Scientist: A methionine on a helix sits in the middle of this site, with an arginine and several tyrosines nearby. The target is an OmpR/PhoB-type domain-containing protein from Faecalibacterium, and the design is a 76-residue minibinder.

Target sequence: MQAKRLCAHGVQLELDCNRVWVDGREVNLTETEYKILRLLMQNPQRIFPVQTLYELVWNEPYYYVSNGTVMVHIRNLRTKIEEDPQSPRRICTVWGKGYHFANGGEDDHE

Starting binder: QKVEDLTLSEVFKLYPGFKKKKLPYEEPNGKLYEYESKDGKYLLALYKYGDNYYASIFKGDDAIRVFRIDSLSEFQ

Backbone model:
Amino acid sequence: MQAKRLCAHGVQLELDCNRVWVDGREVNLTETEYKILRLLMQNPQRIFPVQTLYELVWNEPYYYVSNGTVMVHIRNLRTKIEEDPQSPRRICTVWGKGYHFANGGEDDHE
Amino acid sequence: QKVEDLTLSEVFKLYPGFKKKKLPYEEPNGKLYEYESKDGKYLLALYKYGDNYYASIFKGDDAIRVFRIDSLSEFQ
Repeated sequence: MQAKRLCAHGVQLELDCNRVWVDGREVNLTETEYKILRLLMQNPQRIFPVQTLYELVWNEPYYYVSNGTVMVHIRNLRTKIEEDPQSPRRICTVWGKGYHFANGGEDDHE
Repeated sequence: QKVEDLTLSEVFKLYPGFKKKKLPYEEPNGKLYEYESKDGKYLLALYKYGDNYYASIFKGDDAIRVFRIDSLSEFQ
């Protein structure tokens, strides 16, 4: 079978459809949550400012509702894929800069 | 109107059943302050954009109401 998944830090994500596993257990993401996770996992090492992330995922200009919208989506995504959403290891925040996926495509490895 | 101006106190008068979540979420541009409805179906989120503050009602991931508010308070 051709590989159709990104795998990192215990997360497996299908590139063709909204199917995601965390530590072998399938989790249900909304389409937008899936697109955020896919974007971050496809670009390991890249920090996405909130505006950039919004515009790439929603495909519309960033505006006042967008900040809250991104934050709530990240919050909901973390509750589904992090062991401890208050100490995230997969969806990481860089204060003043943006969000990134931990260590890119490397499982607990730099 | 698309965005109504209310004080935070007025927002809580309209939506009195929301309870503060234990911890705010960290965000690159500031904190997200969260309140959950009694039935758990709705989230009231307080956040900053530019020089303004906003309160949004979310059902799941969807913002269904948005207010521009006067302050971010963790006490209500």

How do they meet?

Colleague: The binder's strands cover the target helix bearing Met71, Val72 and Arg75. A binder loop reaches target Gly96 and Tyr99, while binder tyrosines gather around target Tyr64. Every structure and every effect on binding here is computed, not measured. Each variant mutates the reference, the best binder so far.

Scientist: What does p.Pro28Phe + p.Asn29Thr + p.Leu32Ile + p.Lys48Arg do?

Colleague: It ranks worse. In the reference, binder Pro28 nestles among target Val50, Thr93, Gly98 and Tyr99, and the backbone of binder Lys48 hydrogen-bonds to target Asn67. Phenylalanine may be too bulky for the proline's niche, but the variant has no reliable placement, and the four mutations cannot be separated.

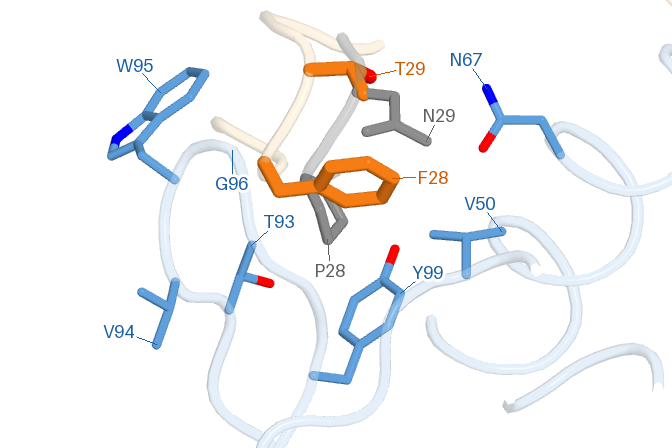
Binder p.Pro28Phe + p.Asn29Thr near target Val50, Asn67 and Tyr99, with old side chains gray, new ones orange and target residues blue. In every panel, a dashed line is a polar contact in that particular model; the text counts only contacts that most of the models share.

Scientist: And p.Tyr25Lys + p.Pro28Leu?

Colleague: That pair is predicted to bind more weakly. It replaces the loop's proline along with binder Tyr25, which rests against target Arg75. Lysine could bring an unwelcome positive charge near that arginine, though the new pose is too uncertain to tell.

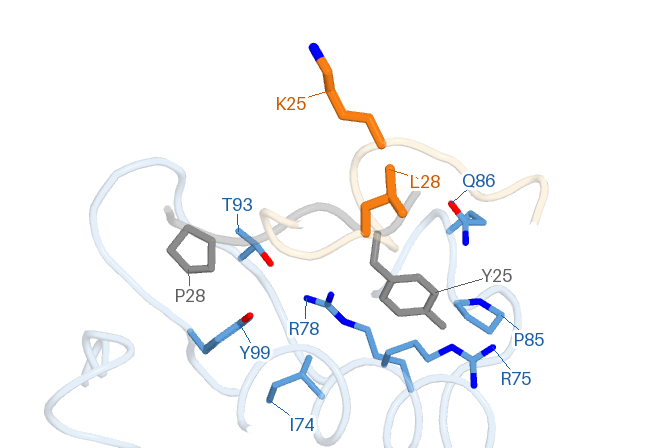
Binder p.Tyr25Lys + p.Pro28Leu, overlaid on the reference pose, near target Arg75, Thr93 and Tyr99.

Scientist: How does p.Val3Arg + p.Leu32Ile fare?

Colleague: The modelled interaction gets weaker, and no dependable arrangement emerges. Both mutations alter nonpolar contacts: binder Val3, in a loop, leans on target Tyr64, and binder Leu32, on strand 2, meets target Met71. This variant alone cannot assign blame.

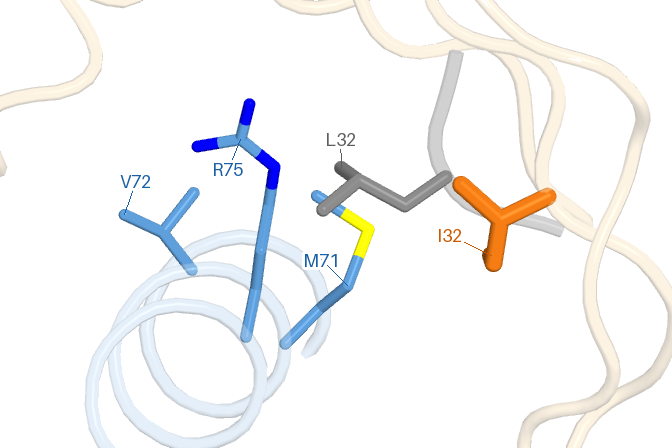
Binder p.Leu32Ile beside target Met71, Val72 and Arg75.

Scientist: What about p.Asp5Glu + p.Pro28Ala + p.Asn29Asp + p.Tyr47Phe?

Colleague: The set is computed to be unfavorable. Binder Asp5 and Asn29 have little or no contact, whereas binder Tyr47, on strand 3, lies over target Asn67, Gly68 and Met71. The variant removes that tyrosine's hydroxyl and the proline ring, but its geometry is too doubtful to show what matters.

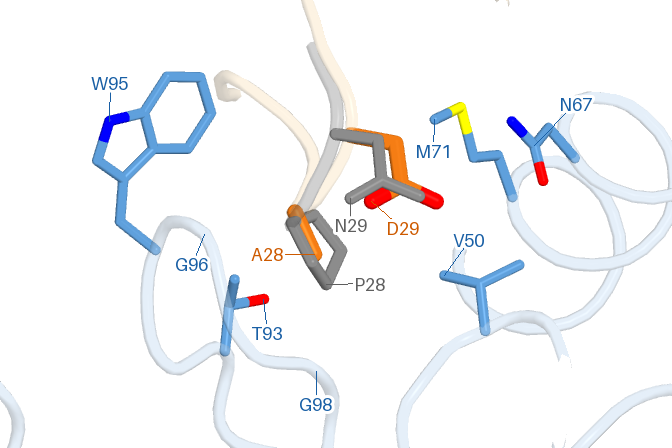
Binder p.Pro28Ala + p.Asn29Asp near target Val50, Asn67 and Gly96.

Scientist: Where does p.Lys21Gln + p.Glu27Arg + p.Glu34Phe + p.Phe58Ile land?

Colleague: It ranks worse, without a trustworthy pose. Removing binder Lys21 might ease repulsion from target Arg75, but binder Glu34, which forms a salt bridge with that arginine, goes too. So do binder Glu27, hydrogen-bonded to target Tyr99, and binder Phe58, which covers target Thr69 and Val72.

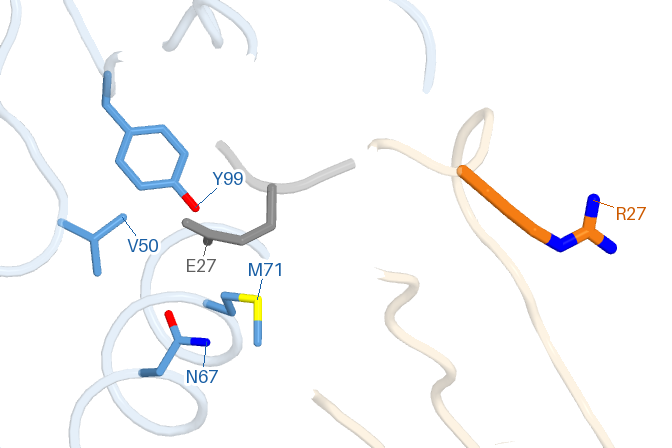
Binder p.Glu27Arg, overlaid on the reference pose, near target Met71 and Tyr99.

Scientist: And p.Val3Ser + p.Tyr25Glu + p.Lys48His + p.Phe58Leu?

Colleague: They are predicted to be deleterious together. The binder gives up aromatic rings beside target Arg75 and Val72, and a nonpolar group beside target Tyr64. Reduced packing is plausible, although the variant cannot be positioned with confidence.

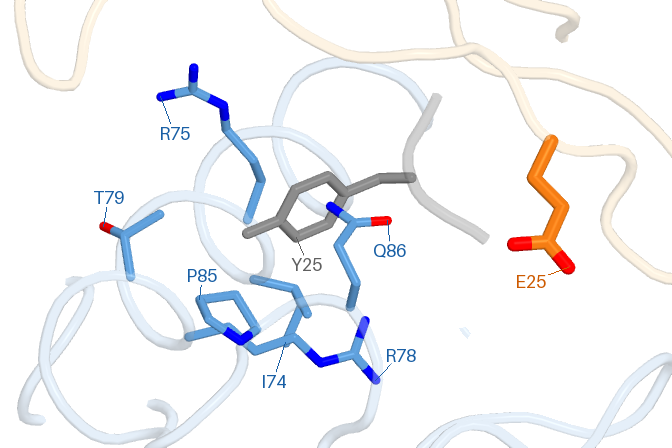
Binder p.Tyr25Glu, overlaid on the reference pose, near target Arg75 and Arg78.

Scientist: What happens with p.Glu26Phe + p.Glu27Asp?

Colleague: It is predicted to be neutral, so the reference stays. Binder Phe26 only grazes target Gln86. The shorter Asp27 trades target Met71 and Tyr99 for a salt bridge with target Arg78 and a hydrogen bond to target Thr93, while the loop loses its backbone bond to target Gly96. Gains and losses may cancel.

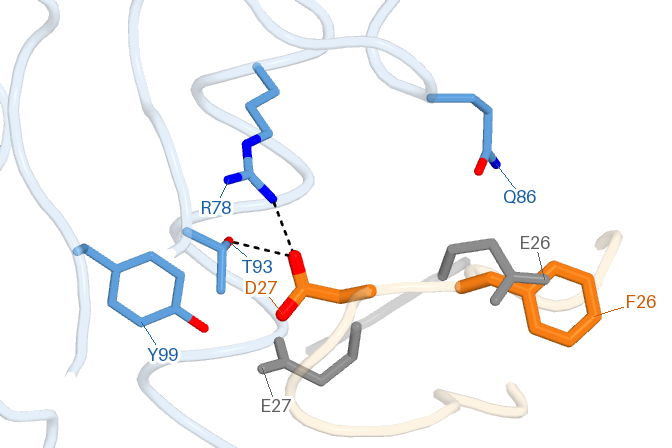
Binder p.Glu26Phe + p.Glu27Asp near target Arg78, Gln86 and Thr93, with the reference overlaid on the new pose.

Scientist: What does p.Leu32Ile do alone?

Colleague: The modelled interaction gets weaker, and the placement becomes unreliable. Isoleucine is as large as leucine but branches closer to the backbone, so shape seems to matter against target Met71. This mutation could suffice to explain both earlier variants containing it.

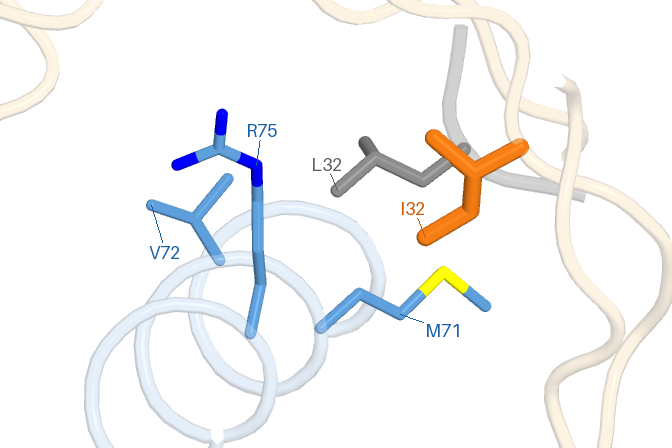
Binder p.Leu32Ile with target Met71, Val72 and Arg75.

Scientist: How about p.Lys2Ile + p.Tyr25Arg + p.Tyr54Trp + p.Phe58Ile?

Colleague: Weaker binding is predicted. Binder Lys2 merely brushes target Tyr64, but binder Tyr54, on strand 4, sits against it. Enlarging that ring, removing the ring over target Val72 or adding positive charge near target Arg75 could each hurt. No clear pose distinguishes them.

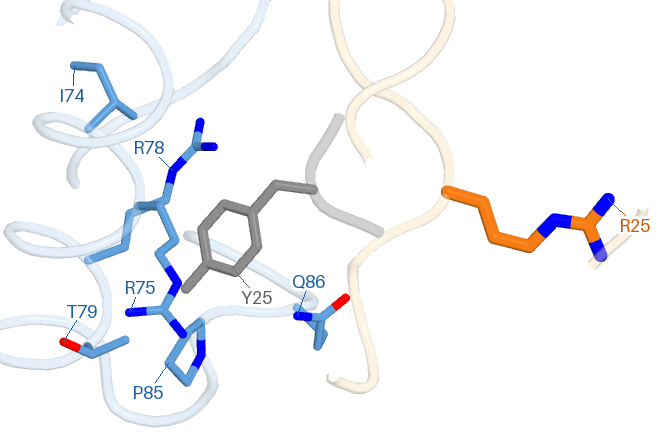
Binder p.Tyr25Arg, overlaid on the reference pose, near target Arg75 and Arg78.

Scientist: And p.Pro28Ala by itself?

Colleague: It ranks about the same and is not kept. Alanine gives up contact with target Val50 and Thr93, yet still meets target Gly98 and Tyr99 and preserves the backbone-to-backbone hydrogen bond with target Gly96. The proline ring looks dispensable.

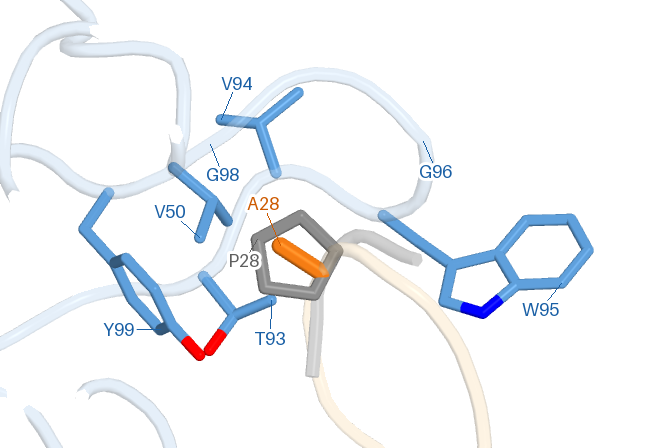
Binder p.Pro28Ala among target Val50, Gly96, Gly98 and Tyr99.

Scientist: What about p.Glu27Gln + p.Pro28Ala?

Colleague: This variant ranks better and becomes the reference. Binder Gln27 keeps the hydrogen bond to target Tyr99, adds one to the backbone of target Met71 and reaches target Ile74. The backbone of binder Ala28 also bonds to that tyrosine. Since alanine alone is neutral, glutamine probably makes the difference: its amide can donate a hydrogen bond to a backbone carbonyl, which charged glutamate cannot.

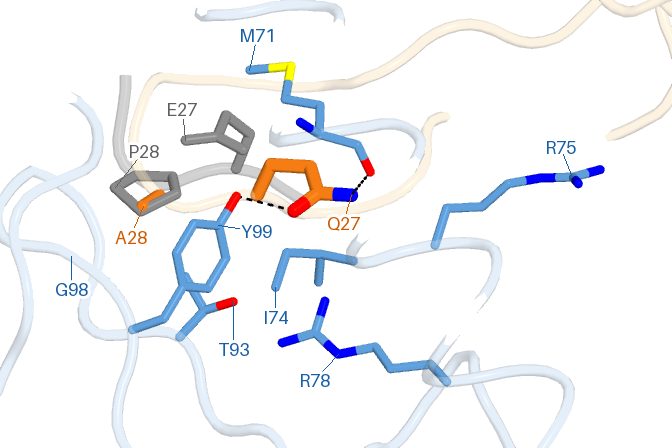
Binder p.Glu27Gln + p.Pro28Ala near target Met71, Ile74 and Tyr99.

Scientist: How does p.Pro24Lys + p.Tyr47Trp fare?

Colleague: It is predicted to bind more tightly, and both mutations carry forward. Binder Tyr47 touches target Gly68 and Met71; tryptophan extends over target Tyr64, Val65 and Asn67 as well, and hydrogen-bonds to the backbone of Tyr64. Binder position 24 only skims target Gln86 either way. The broad indole is the likelier contributor, but it is not isolated, and the backbone of binder Glu26 also gains a bond to target Thr93.

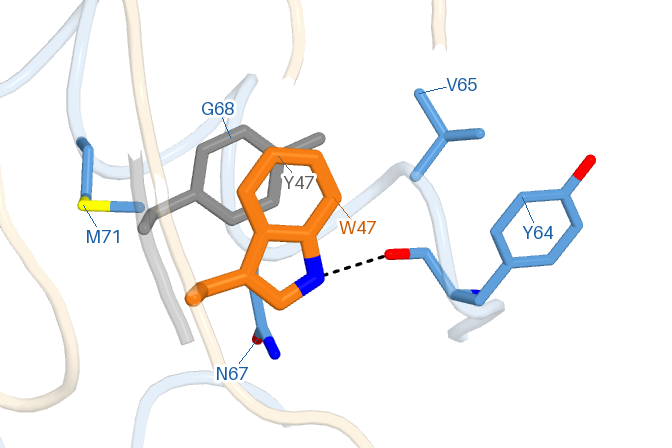
Binder p.Tyr47Trp near target Tyr64, Gly68 and Met71, with the previous binder overlaid on the new pose.

Scientist: And p.Gly60Thr?

Colleague: The modelled interaction gets stronger, so threonine joins the reference. Glycine in this loop hardly reaches target Val72, whereas binder Thr60 hydrogen-bonds through its backbone to target Asn76. A less flexible residue may hold the loop in a suitable shape, apparently outweighing the lost contact between binder Tyr25 and target Arg75.

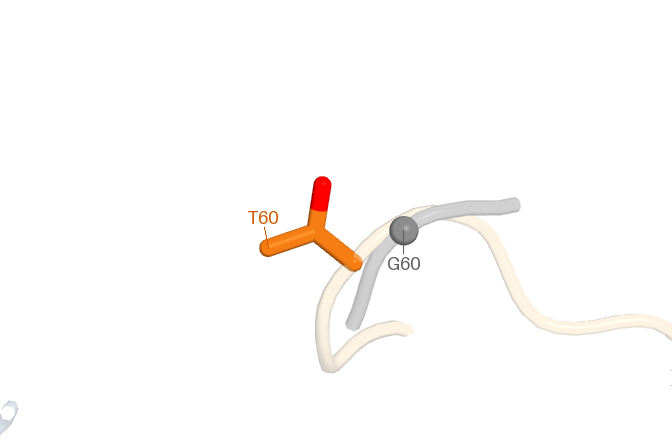
Binder p.Gly60Thr, with no target residue close enough to draw.

Scientist: What comes of p.Tyr25Thr + p.Asn29Thr + p.Leu46Ala + p.Ser56Ala?

Colleague: The combination is computed to be favorable, and all four are kept. Binder Thr29 retains asparagine's hydrogen bond to target Asn67 but leaves target Val50. Binder Thr25 in the loop and Ala46 and Ala56 on the strands make little or no contact, much like their predecessors. The contacts do not explain this gain.

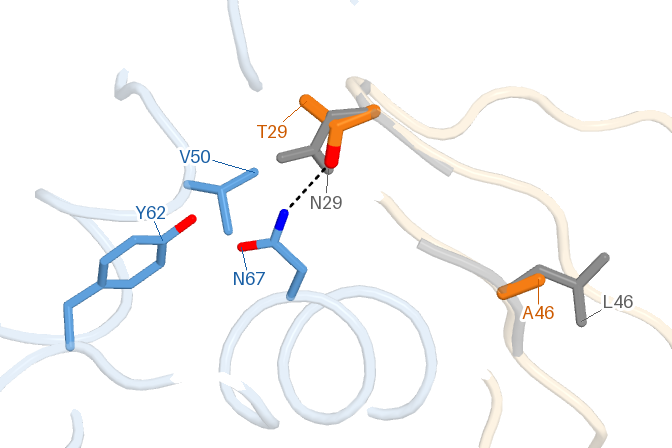
Binder p.Asn29Thr + p.Leu46Ala with target Val50, Tyr62 and Asn67.

Scientist: What does p.Ala28Val do?

Colleague: Predicted binding is essentially unchanged, and alanine stays. Valine adds contact with target Val50 and Lys97 and keeps the bond to target Gly96, but loses the backbone bond to target Tyr99. The extra packing may just offset that loss.

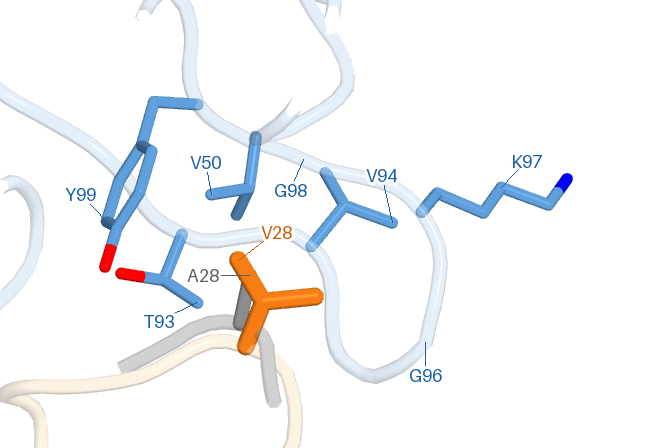
Binder p.Ala28Val among target Val50, Gly96, Lys97 and Tyr99.

Scientist: And p.Ala45Gly + p.Tyr54Gln?

Colleague: That ranks far worse. Binder Gln54 scarcely reaches target Tyr64, binder Trp47 no longer rests on it, and binder Thr60 loses its bond to target Asn76. Removing the ring may unravel an aromatic cluster, while glycine may loosen strand 3. Either could contribute.

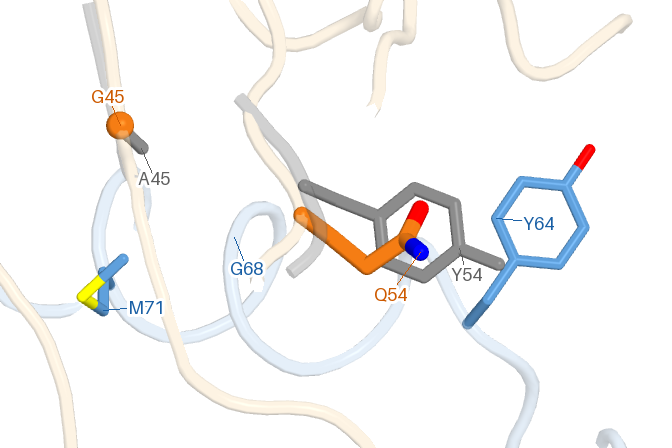
Binder p.Ala45Gly + p.Tyr54Gln near target Tyr64, Gly68 and Met71.

Scientist: How about p.Ala28Glu + p.Phe58Ile?

Colleague: It is predicted to bind much more weakly. Binder Glu28 lies against target Trp95 and Gly96, without alanine's backbone hydrogen bonds. Binder Ile58 reaches only target Val72, where phenylalanine also covers target Gly68 and Thr69. A long, charged side chain probably suits the loop's niche poorly, but the lost ring on strand 4 may matter too.

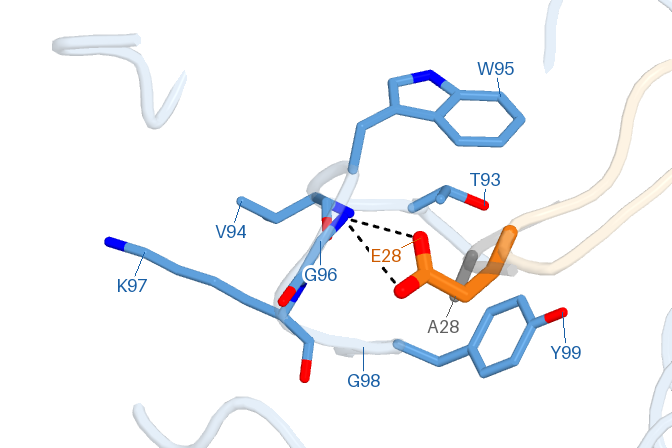
Binder p.Ala28Glu near target Trp95, Gly96 and Tyr99.

Scientist: And p.Gln1Lys + p.Lys41Gly + p.Leu43Phe + p.Ala45Glu?

Colleague: The modelled interaction gets far weaker, despite removal of binder Lys41's positive charge near target Arg75. Binder position 1 remains peripheral. On strand 3, Phe43 loses leucine's contact with target Val72, while binder Glu45 presses against target Gly68, Met71 and Val72. It gains a hydrogen bond, but burying a carboxylate there is probably costly. Binder Trp47 also parts from target Met71, and the bond to target Asn76 disappears.

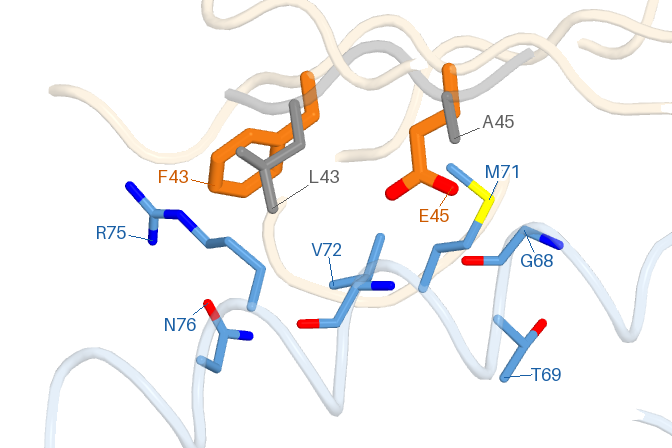
Binder p.Leu43Phe + p.Ala45Glu beside target Gly68, Met71, Val72 and Arg75.

Scientist: Which design is best overall?

Colleague: The one carrying p.Pro24Lys + p.Tyr25Thr + p.Glu27Gln + p.Pro28Ala + p.Asn29Thr + p.Leu46Ala + p.Tyr47Trp + p.Ser56Ala + p.Gly60Thr. It ranks far better than the start, and its interface is confidently predicted.

Final binder: QKVEDLTLSEVFKLYPGFKKKKLKTEQATGKLYEYESKDGKYLLAAWKYGDNYYAAIFKTDDAIRVFRIDSLSEFQ

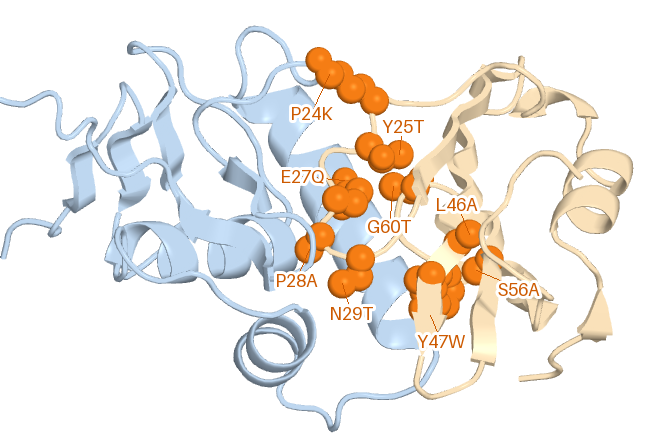
The final complex, with target pale blue, binder pale orange and side chains that differ from the start as orange spheres.

Scientist: So what does this target want from a binder?

Colleague: The predictions favor broad aromatic cover: binder Trp47, Tyr49 and Tyr54 around target Tyr64, and binder Phe58 over target Gly68, Thr69 and Val72. Binder Leu32 and Leu43 lie against target Arg75, whose charge pairs with binder Glu34. Several of these roles rest on contacts or combined mutations only.

In the binder's loops, they favor glutamine at 27 against target Met71 and Tyr99, a compact residue at 28 that preserves the backbone bond to target Gly96, and threonine at 60 with its backbone bonded to target Asn76. They argue against isoleucine at binder position 32 and, less certainly because those mutations come in groups, against large or charged residues at 28, glycine or glutamate at 45, and losing the rings at 54 and 58.